# Substitutions in a nanobody modelled against bacterial DNA topoisomerase IV

The target is bacterial DNA topoisomerase IV: MKSIALFFTLFLILSCNQPERNCTDFKTGNFKFNYLVDGKEHVGHITRTDDLQIETYGTRVDSSEVRWVNDCEVIFRTINPKSMAERKDIHIKIITTTADSYTFEYSYVGEVAKQKGEAFKVD

The starting nanobody, numbered sequentially along its chain: EVQLVESGGGLVQPGRSLTLSCAASGFTISGGAMGWYRQAPGKQRELVAAILKDVTVYADSVKGRFTISRDNAKNSIYLQMNSLRPEDTALYYCALIPPPPGGTETDENNYWGQGTQVTVSS

Predicted starting complex, target first:
């Protein structure tokens, strides 16, 4: 009786493993992500500083102001050198992290639709 | 209204250096992303480098050899190209890179200069 109950308790403790979230490790640096164009993999790149980010994918370059609202959530505001286009802010929430990667949800601020992504540290 | 004028291209031997310049008019460059692209004959245009304030990015093929910089007082960006290789032969374009309107993977919304030819050949 006691041995069975102890075994059950130990088994439950081992099942409650949660992913660690070390979001501050990813506030700055260089990252890559993969995307598909006509079934072929292309690599996008991100360089992020405390307050600015440049993303590249293909020939496209996106630039943003970066504002972290807490350790794991950041707002990207598109930088426009003049009033050429209005763009909604992007909200990113980091969901899981490893030593060299993170997964995230992103959405436009004010919209309910969310998408998921993953980024990896690079040199 | 927006105009970008590239200069500094030429014919050089492998291993030599060139500096490209891009003078902008019709806007002030300090507020936006700018970059250098290149297109070799028979190839698609590719991003070489981009700059936003002090943040820079480079294509893998030019990292460690090329340096993009900005001079706000001259309303200009530059591309220092060191250790040039025959593979760097291309028409080099300066670009003003606005935010994309719909998340496409194209550079169709960029403002482009006329380009300056760089030819690396022995």
């Amino acid at each position: 009786m006691k041995s069975i109950a102890l075994f059950f308790t130990l088994f439950l403790i081992l099942s409650c493993n949660q992913p660690e979230r070390n979001c501050t490790d990813f506030k700055t640096g260089n990252f890559k992500f993969n995307y598909l164009v006509d079934g072929k993999e292309h690599v996008g790149h991100i360089t992020r500083t405390d307050d600015l980010q440049i993303e590249t994918y293909g020939t496209r370059v996106d630039s943003s102001e970066v504002r972290w609202v807490n350790d794991c959530e950041v707002i990207f505001r598109t930088i426009n050198p003049k009033s050429m286009a209005e763009r909604k802010d992007i909200h990113i929430k980091i969901i899981t992290t490893t030593a060299d990667s993170y997964t995230f949800e992103y959405s436009y601020v004010g919209e309910v639709a969310k998408q998921k992504g993953e980024a990896f540290k690079v040199d | 209204e927006v105009q970008l004028v590239e200069s500094g291209g030429g014919l050089v031997q492998p291993g030599r250096s060139l500096t490209l310049s891009c003078a902008a008019s019709g806007f002030t460059i300090s507020g936006g992303a700018m970059g250098w692209y290149r297109q070799a004959p028979g190839k698609q245009r590719e991003l070489v480098a981009a700059i936003l304030k002090d943040v820079t990015v480079y294509a893998d093929s030019v990292k460690g050899r090329f340096t993009i910089s900005r001079d706000n007082a001259k309303n200009s960006i530059y591309l220092q190209m060191n250790s040039l290789r025959p593979e760097d032969t291309a028409l080099y374009y300066c670009a003003l890179i606005p935010p994309p309107p719909g998340g496409t993977e194209t550079d169709e919304n960029n403002y482009w200069g006329q380009g300056t030819q760089v030819t690396v050949s022995s």

All the structures and effects described here are model predictions, and none has been checked by experiment.

## Thr56→Phe

The first mutant puts an aromatic ring in place of Thr56, in the binder's CDR2. The starting design has no reliable placement on the target, so none of its residues can be assigned contacts. The calculation disfavors the substitution. The mutant cannot be placed either, which leaves no structural explanation.

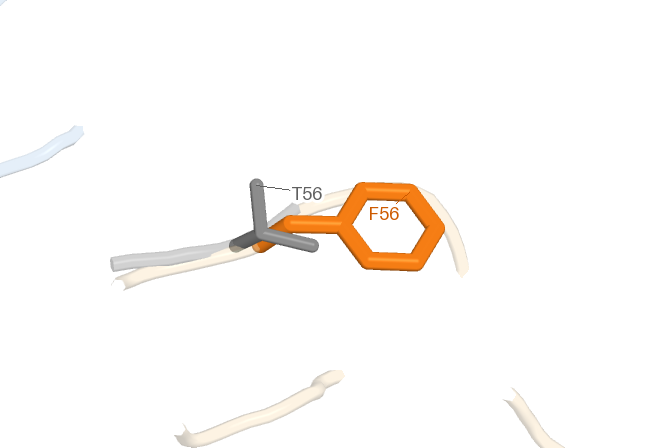
Thr56→Phe, with the old side chain gray and the new one orange; target residues, blue where shown, are too distant to appear here. Dashes in these pictures mark polar contacts in a single prediction; the discussion ignores those that don't recur across predictions.

## Leu52→Arg

Binder Leu52, a hydrophobic CDR2 residue with no assignable partner, becomes a long, positively charged arginine. This is disfavored relative to the start. The pose stays uncertain, so a preference for nonpolar character here is only a guess.

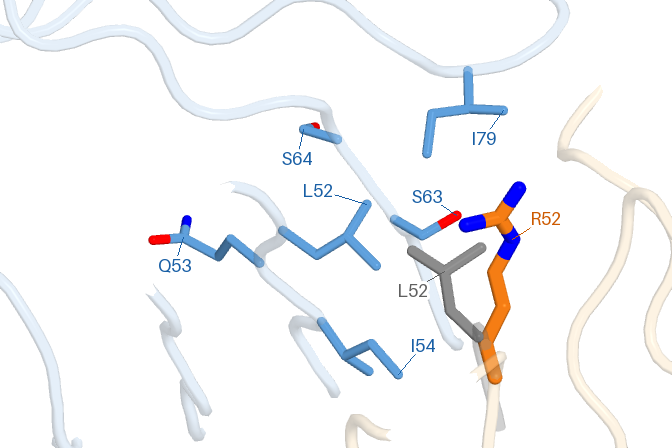
Binder Leu52→Arg, with target residues including Leu52, Ile54, Ser63 and Ile79.

## Val55→Asn

Still in CDR2, a polar amide replaces Val55, whose contacts are likewise unknown. The calculation favors the starting design over this mutant. Asn55 has no dependable contacts, though the loss of a small hydrophobic surface may be what counts against it.

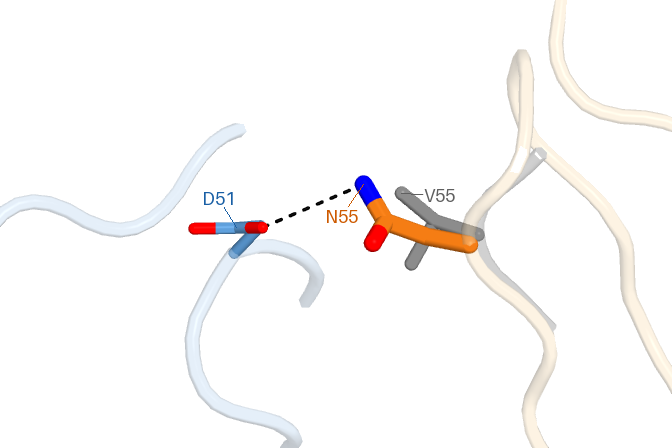
Val55→Asn near target Asp51, with the earlier binder superposed on the mutant's pose.

## Glu105→Leu

In CDR3, Glu105 has no established partner, and leucine trades its negative charge for hydrocarbon. The mutant is disfavored against the start, and its orientation on the target is too doubtful to say why.

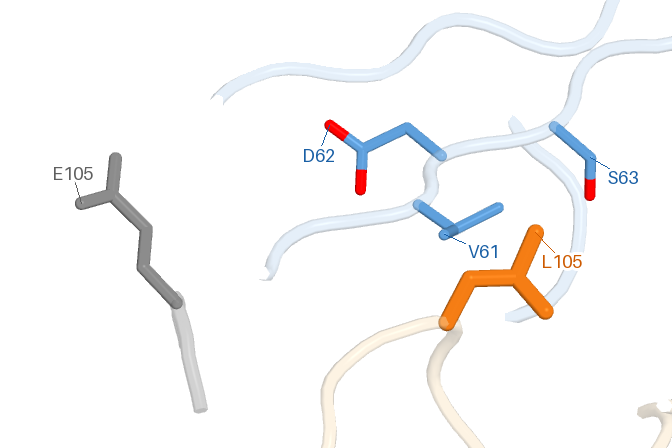
Glu105→Leu with target Val61, Asp62 and Ser63, the earlier binder overlaid on the new pose.

## Glu105→Gln

Glutamine is a gentler substitution for the same glutamate, keeping the shape while removing the charge. It too is disfavored by the calculation, and no convincing complex emerges. Since both neutral replacements lose ground, the charge may be useful, but no contact supports that idea.

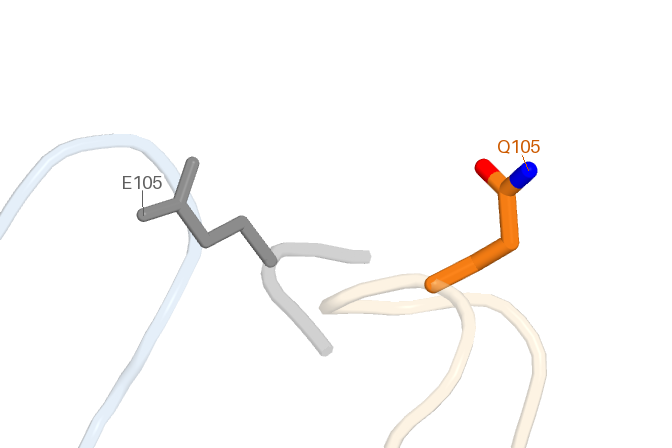
Glu105→Gln after superposing the earlier binder on the new pose, with no target residue in range.

## Pro100→Gln

This mutant replaces CDR3 Pro100, also without known contacts, with a more flexible glutamine. The calculation disfavors it, and the start remains the running best. Proline may help shape the loop, although the unresolved pose cannot confirm this.

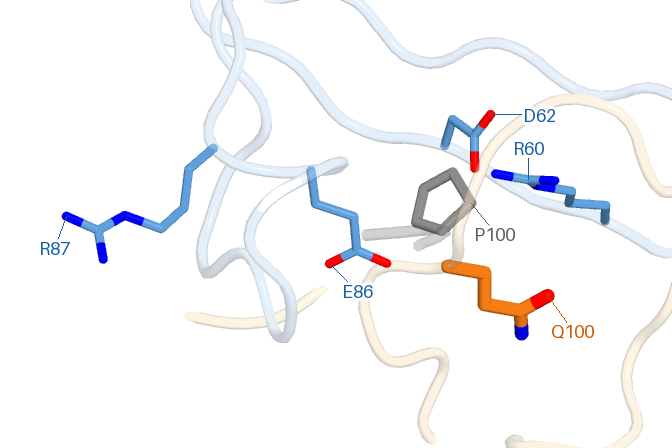
Pro100→Gln with target Arg60, Asp62, Glu86 and Arg87.

## Ala33→Thr

Ala33 in CDR1 has no defined partner, and threonine adds a hydroxyl and a methyl group to it. The mutant is strongly favored by the calculation and becomes the running best.

The nanobody now adopts a well-defined pose, in which Thr33 hydrogen-bonds to Ser63 on a target strand. A short polar side chain meeting another hydroxyl plausibly fixes the binder's position and lets the surrounding surfaces fit together.

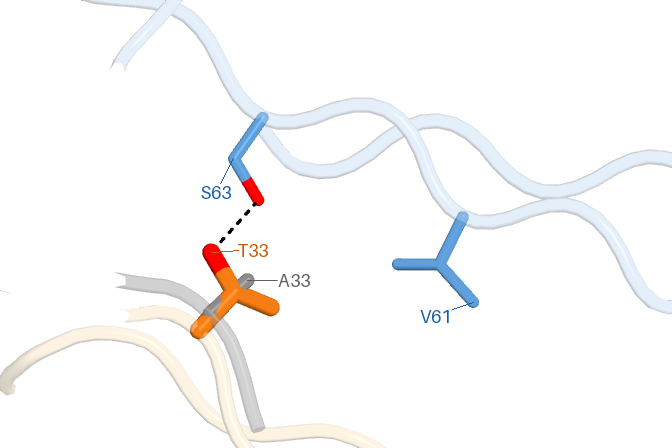
Ala33→Thr with target Val61 and Ser63.

## Gly103→Tyr

With Thr33 carried forward, tyrosine replaces Gly103, a CDR3 residue that makes no consistent contact with the target. The calculation favors this substitution, and it joins the running best.

Tyr103 finds no lasting partner either, but the pose moves. Binder Pro98 comes to rest against target Asn80, while binder Pro99 leaves target Thr78 and Asn80. The benefit is probably indirect, perhaps because replacing glycine narrows the conformations open to the loop.

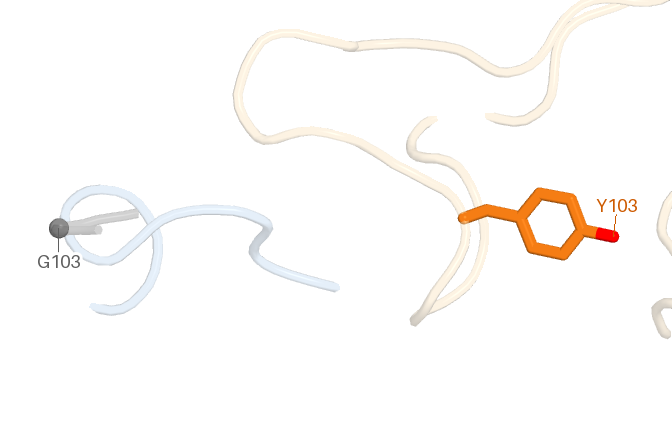
Gly103→Tyr, with the earlier binder overlaid on the new pose and no target residue near enough to show.

## Ile97→Met

Ile97 in CDR3 lies against target Val61, and methionine offers a similar volume without the branch. The calculation is essentially indifferent, so the running best keeps isoleucine. Met97 touches the same valine, suggesting that this contact accepts more than one hydrophobic shape.

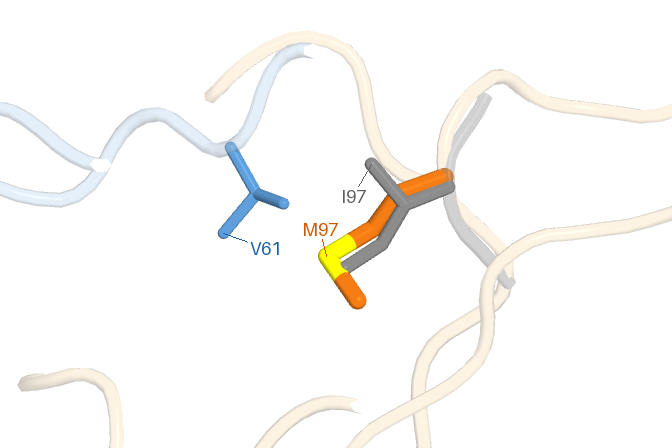
Ile97→Met beside target Val61.

## Pro101→Tyr

Here tyrosine replaces CDR3 Pro101, which has no persistent contact with the target. The mutant is strongly disfavored, and the binder can no longer be placed reliably. Direct contacts do not explain this; the proline may hold CDR3 in a suitable shape, or the larger ring may be hard to accommodate.

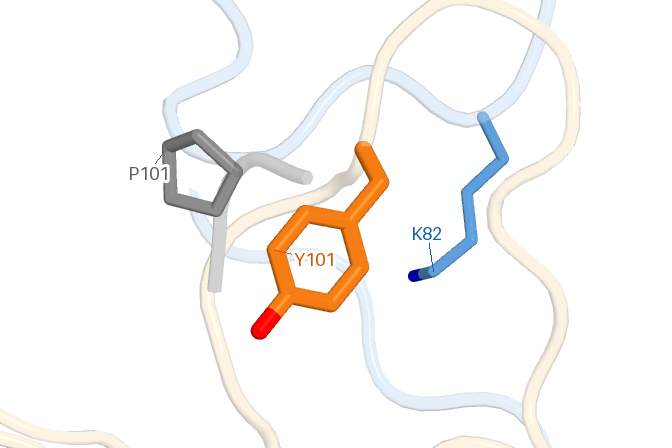
Pro101→Tyr with target Lys82.

## Pro100→Asp

In the running best, Pro100 does not consistently touch the target, and aspartate introduces a negative charge there. The calculation disfavors this by a wide margin.

Locally the result looks attractive: Asp100 lies against target Arg60, forming a salt bridge and a backbone hydrogen bond with it. But the binder shifts, bringing its Pro99 onto target Asn80 and Pro81 and its Glu105 onto target His42. Meanwhile binder Leu52, Val55 and Pro98 lose their respective contacts with target Leu52, Thr49 and Asn80. The ion pair apparently cannot repay that lost packing. Glutamine was also disfavored here, in the starting design, so the proline itself may matter.

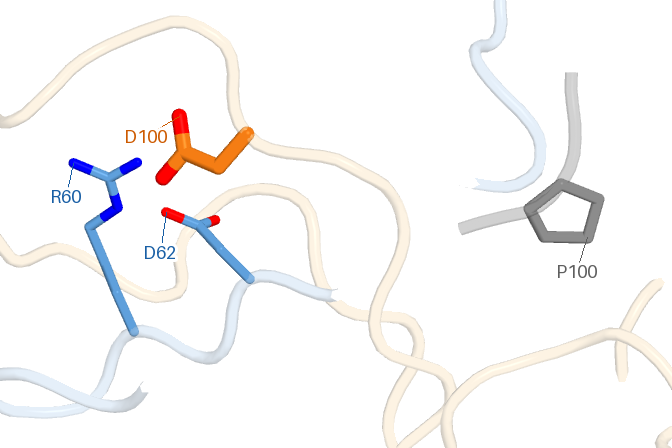
Pro100→Asp with target Arg60 and Asp62, the earlier binder superposed on the mutant's pose.

## Lys53→Ile

Lys53 in CDR2 leans on target Leu52, and isoleucine makes the position fully hydrophobic. This mutant is heavily disfavored by the calculation, and its pose becomes uncertain. Lysine can lay its flexible methylene chain along a leucine while keeping its charge in water, an arrangement that a shorter, β-branched residue may be unable to match.

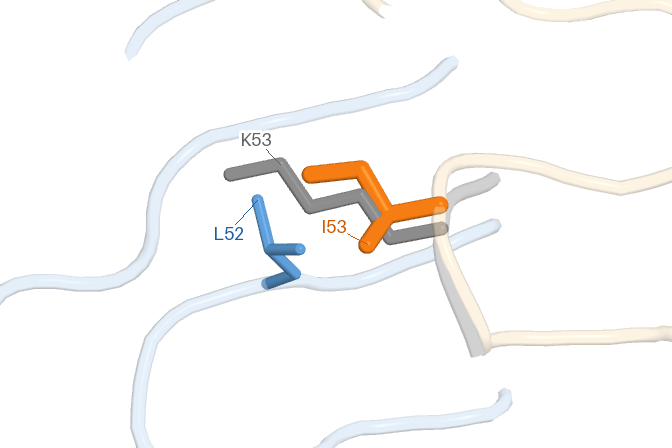
Lys53→Ile beside target Leu52.

## Thr33→Asp

Aspartate replaces binder Thr33, the hydrogen-bonding partner of target Ser63. The calculation strongly disfavors the substitution, and threonine stays.

As with alanine here, there is no trustworthy pose. Aspartate can accept a hydrogen bond, but its charge is costly to bury and might be repelled by target Asp62. Together, the three variants suggest a need for a small side chain that is polar but neutral.

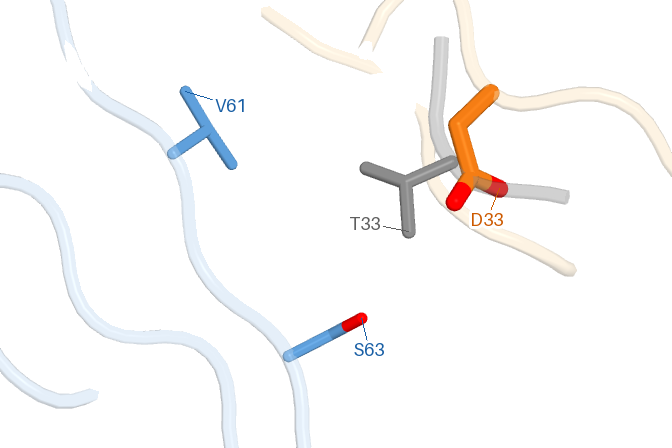
Thr33→Asp with target Val61 and Ser63.

## Gly32→Arg

Gly32 in CDR1, which has no regular target partner, becomes arginine. The mutant is favored by the calculation and takes over as the running best, retaining Thr33 and Tyr103.

Arg32 rests against Asn80 in a target loop and hydrogen-bonds to it. Its length and hydrogen-bond donors probably let it engage a polar group beyond the reach of glycine.

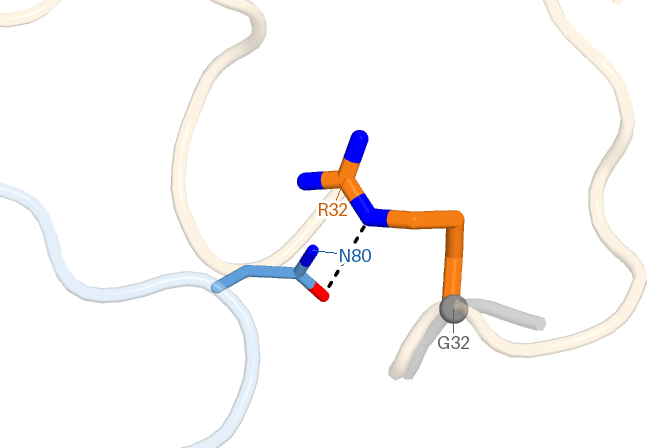
Gly32→Arg with target Asn80.

## Gly31→Arg

The adjacent Gly31, which only grazes target Ile79 and Asn80, receives the same substitution. This is neither favored nor disfavored to any clear degree, and it is not carried forward. Arg31 merely brushes target Asn80, so the position seems too peripheral for a long side chain to add much.

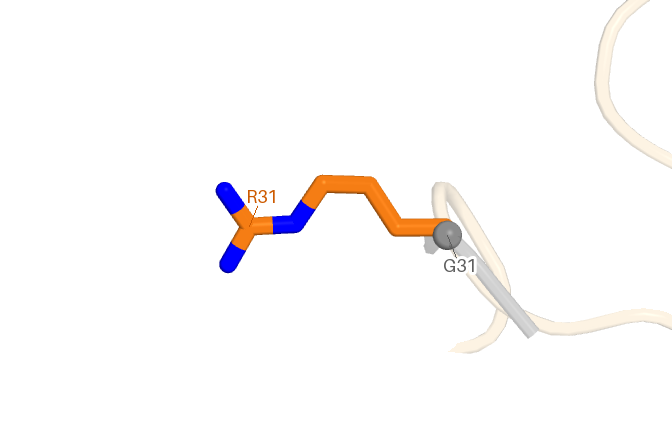
Gly31→Arg, with no target residue close enough to be drawn.

## Thr56→Gln

In the running best, CDR2 Thr56 makes glancing contact with target Thr47, and glutamine offers a longer polar side chain. The calculation rates the two about equally, so threonine remains. Gln56 touches that target residue just as lightly. The position appears to contribute little directly, though the earlier phenylalanine result cautions against assuming that anything fits.

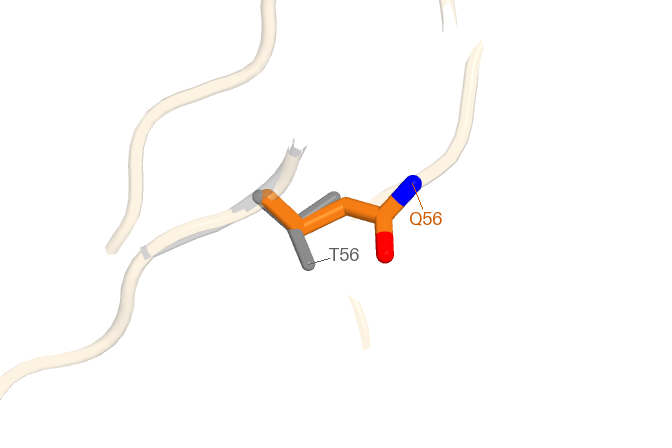
Thr56→Gln, with no target residue within drawing distance.

## Gly32→Arg/Ala33→Thr/Gly103→Tyr

The best design overall carries these three substitutions. The calculation favors it strongly over the start and predicts its interface with confidence.

Its sequence is: EVQLVESGGGLVQPGRSLTLSCAASGFTISGRTMGWYRQAPGKQRELVAAILKDVTVYADSVKGRFTISRDNAKNSIYLQMNSLRPEDTALYYCALIPPPPGYTETDENNYWGQGTQVTVSS

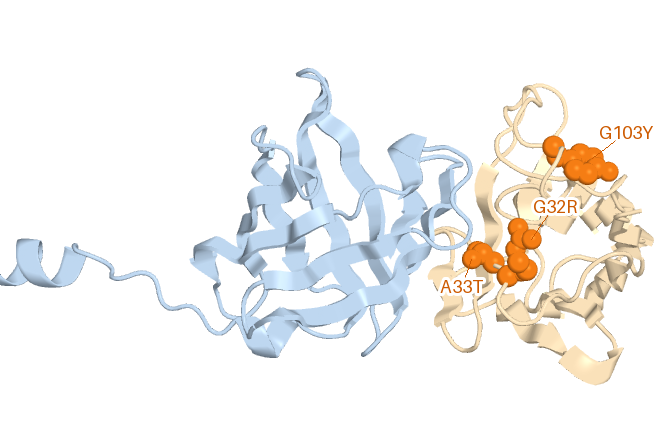
The whole complex, with the target pale blue, the binder pale orange and the Gly32→Arg/Ala33→Thr/Gly103→Tyr side chains as orange spheres.

## What the predictions favor against this target

The predictions favor a binder that covers the target's strands with largely nonpolar side chains. In CDR2, binder Leu52, Lys53, Val55 and Val57 spread across a patch formed by target Thr47, Thr49, Leu52, Ile54 and Thr56. Binder Leu47, Ala50 and Ile97 gather around target Val61, with Leu47 also reaching target Thr56. Methionine serves about as well at binder position 97, whereas position 53 strongly prefers lysine to isoleucine.

Hydrogen bonds complement this packing. Binder position 33 does best with small, neutral threonine facing target Ser63, and position 32 with arginine reaching target Asn80. Framework Tyr37, which is never varied, lies against target Thr59 and bonds to its backbone. In CDR3, Pro98 meets target Asn80 and Lys82, while binder Pro100, Pro101 and Tyr103 seem to help indirectly, perhaps through loop shape.

The modelled results argue against alanine or aspartate at binder position 33, against the tested replacements for Pro100 and Pro101, and against gaining a salt bridge at the expense of existing packing. More tentatively, because those poses are uncertain, they favor keeping binder positions 52 and 55 hydrophobic, retaining Glu105 and avoiding phenylalanine at position 56.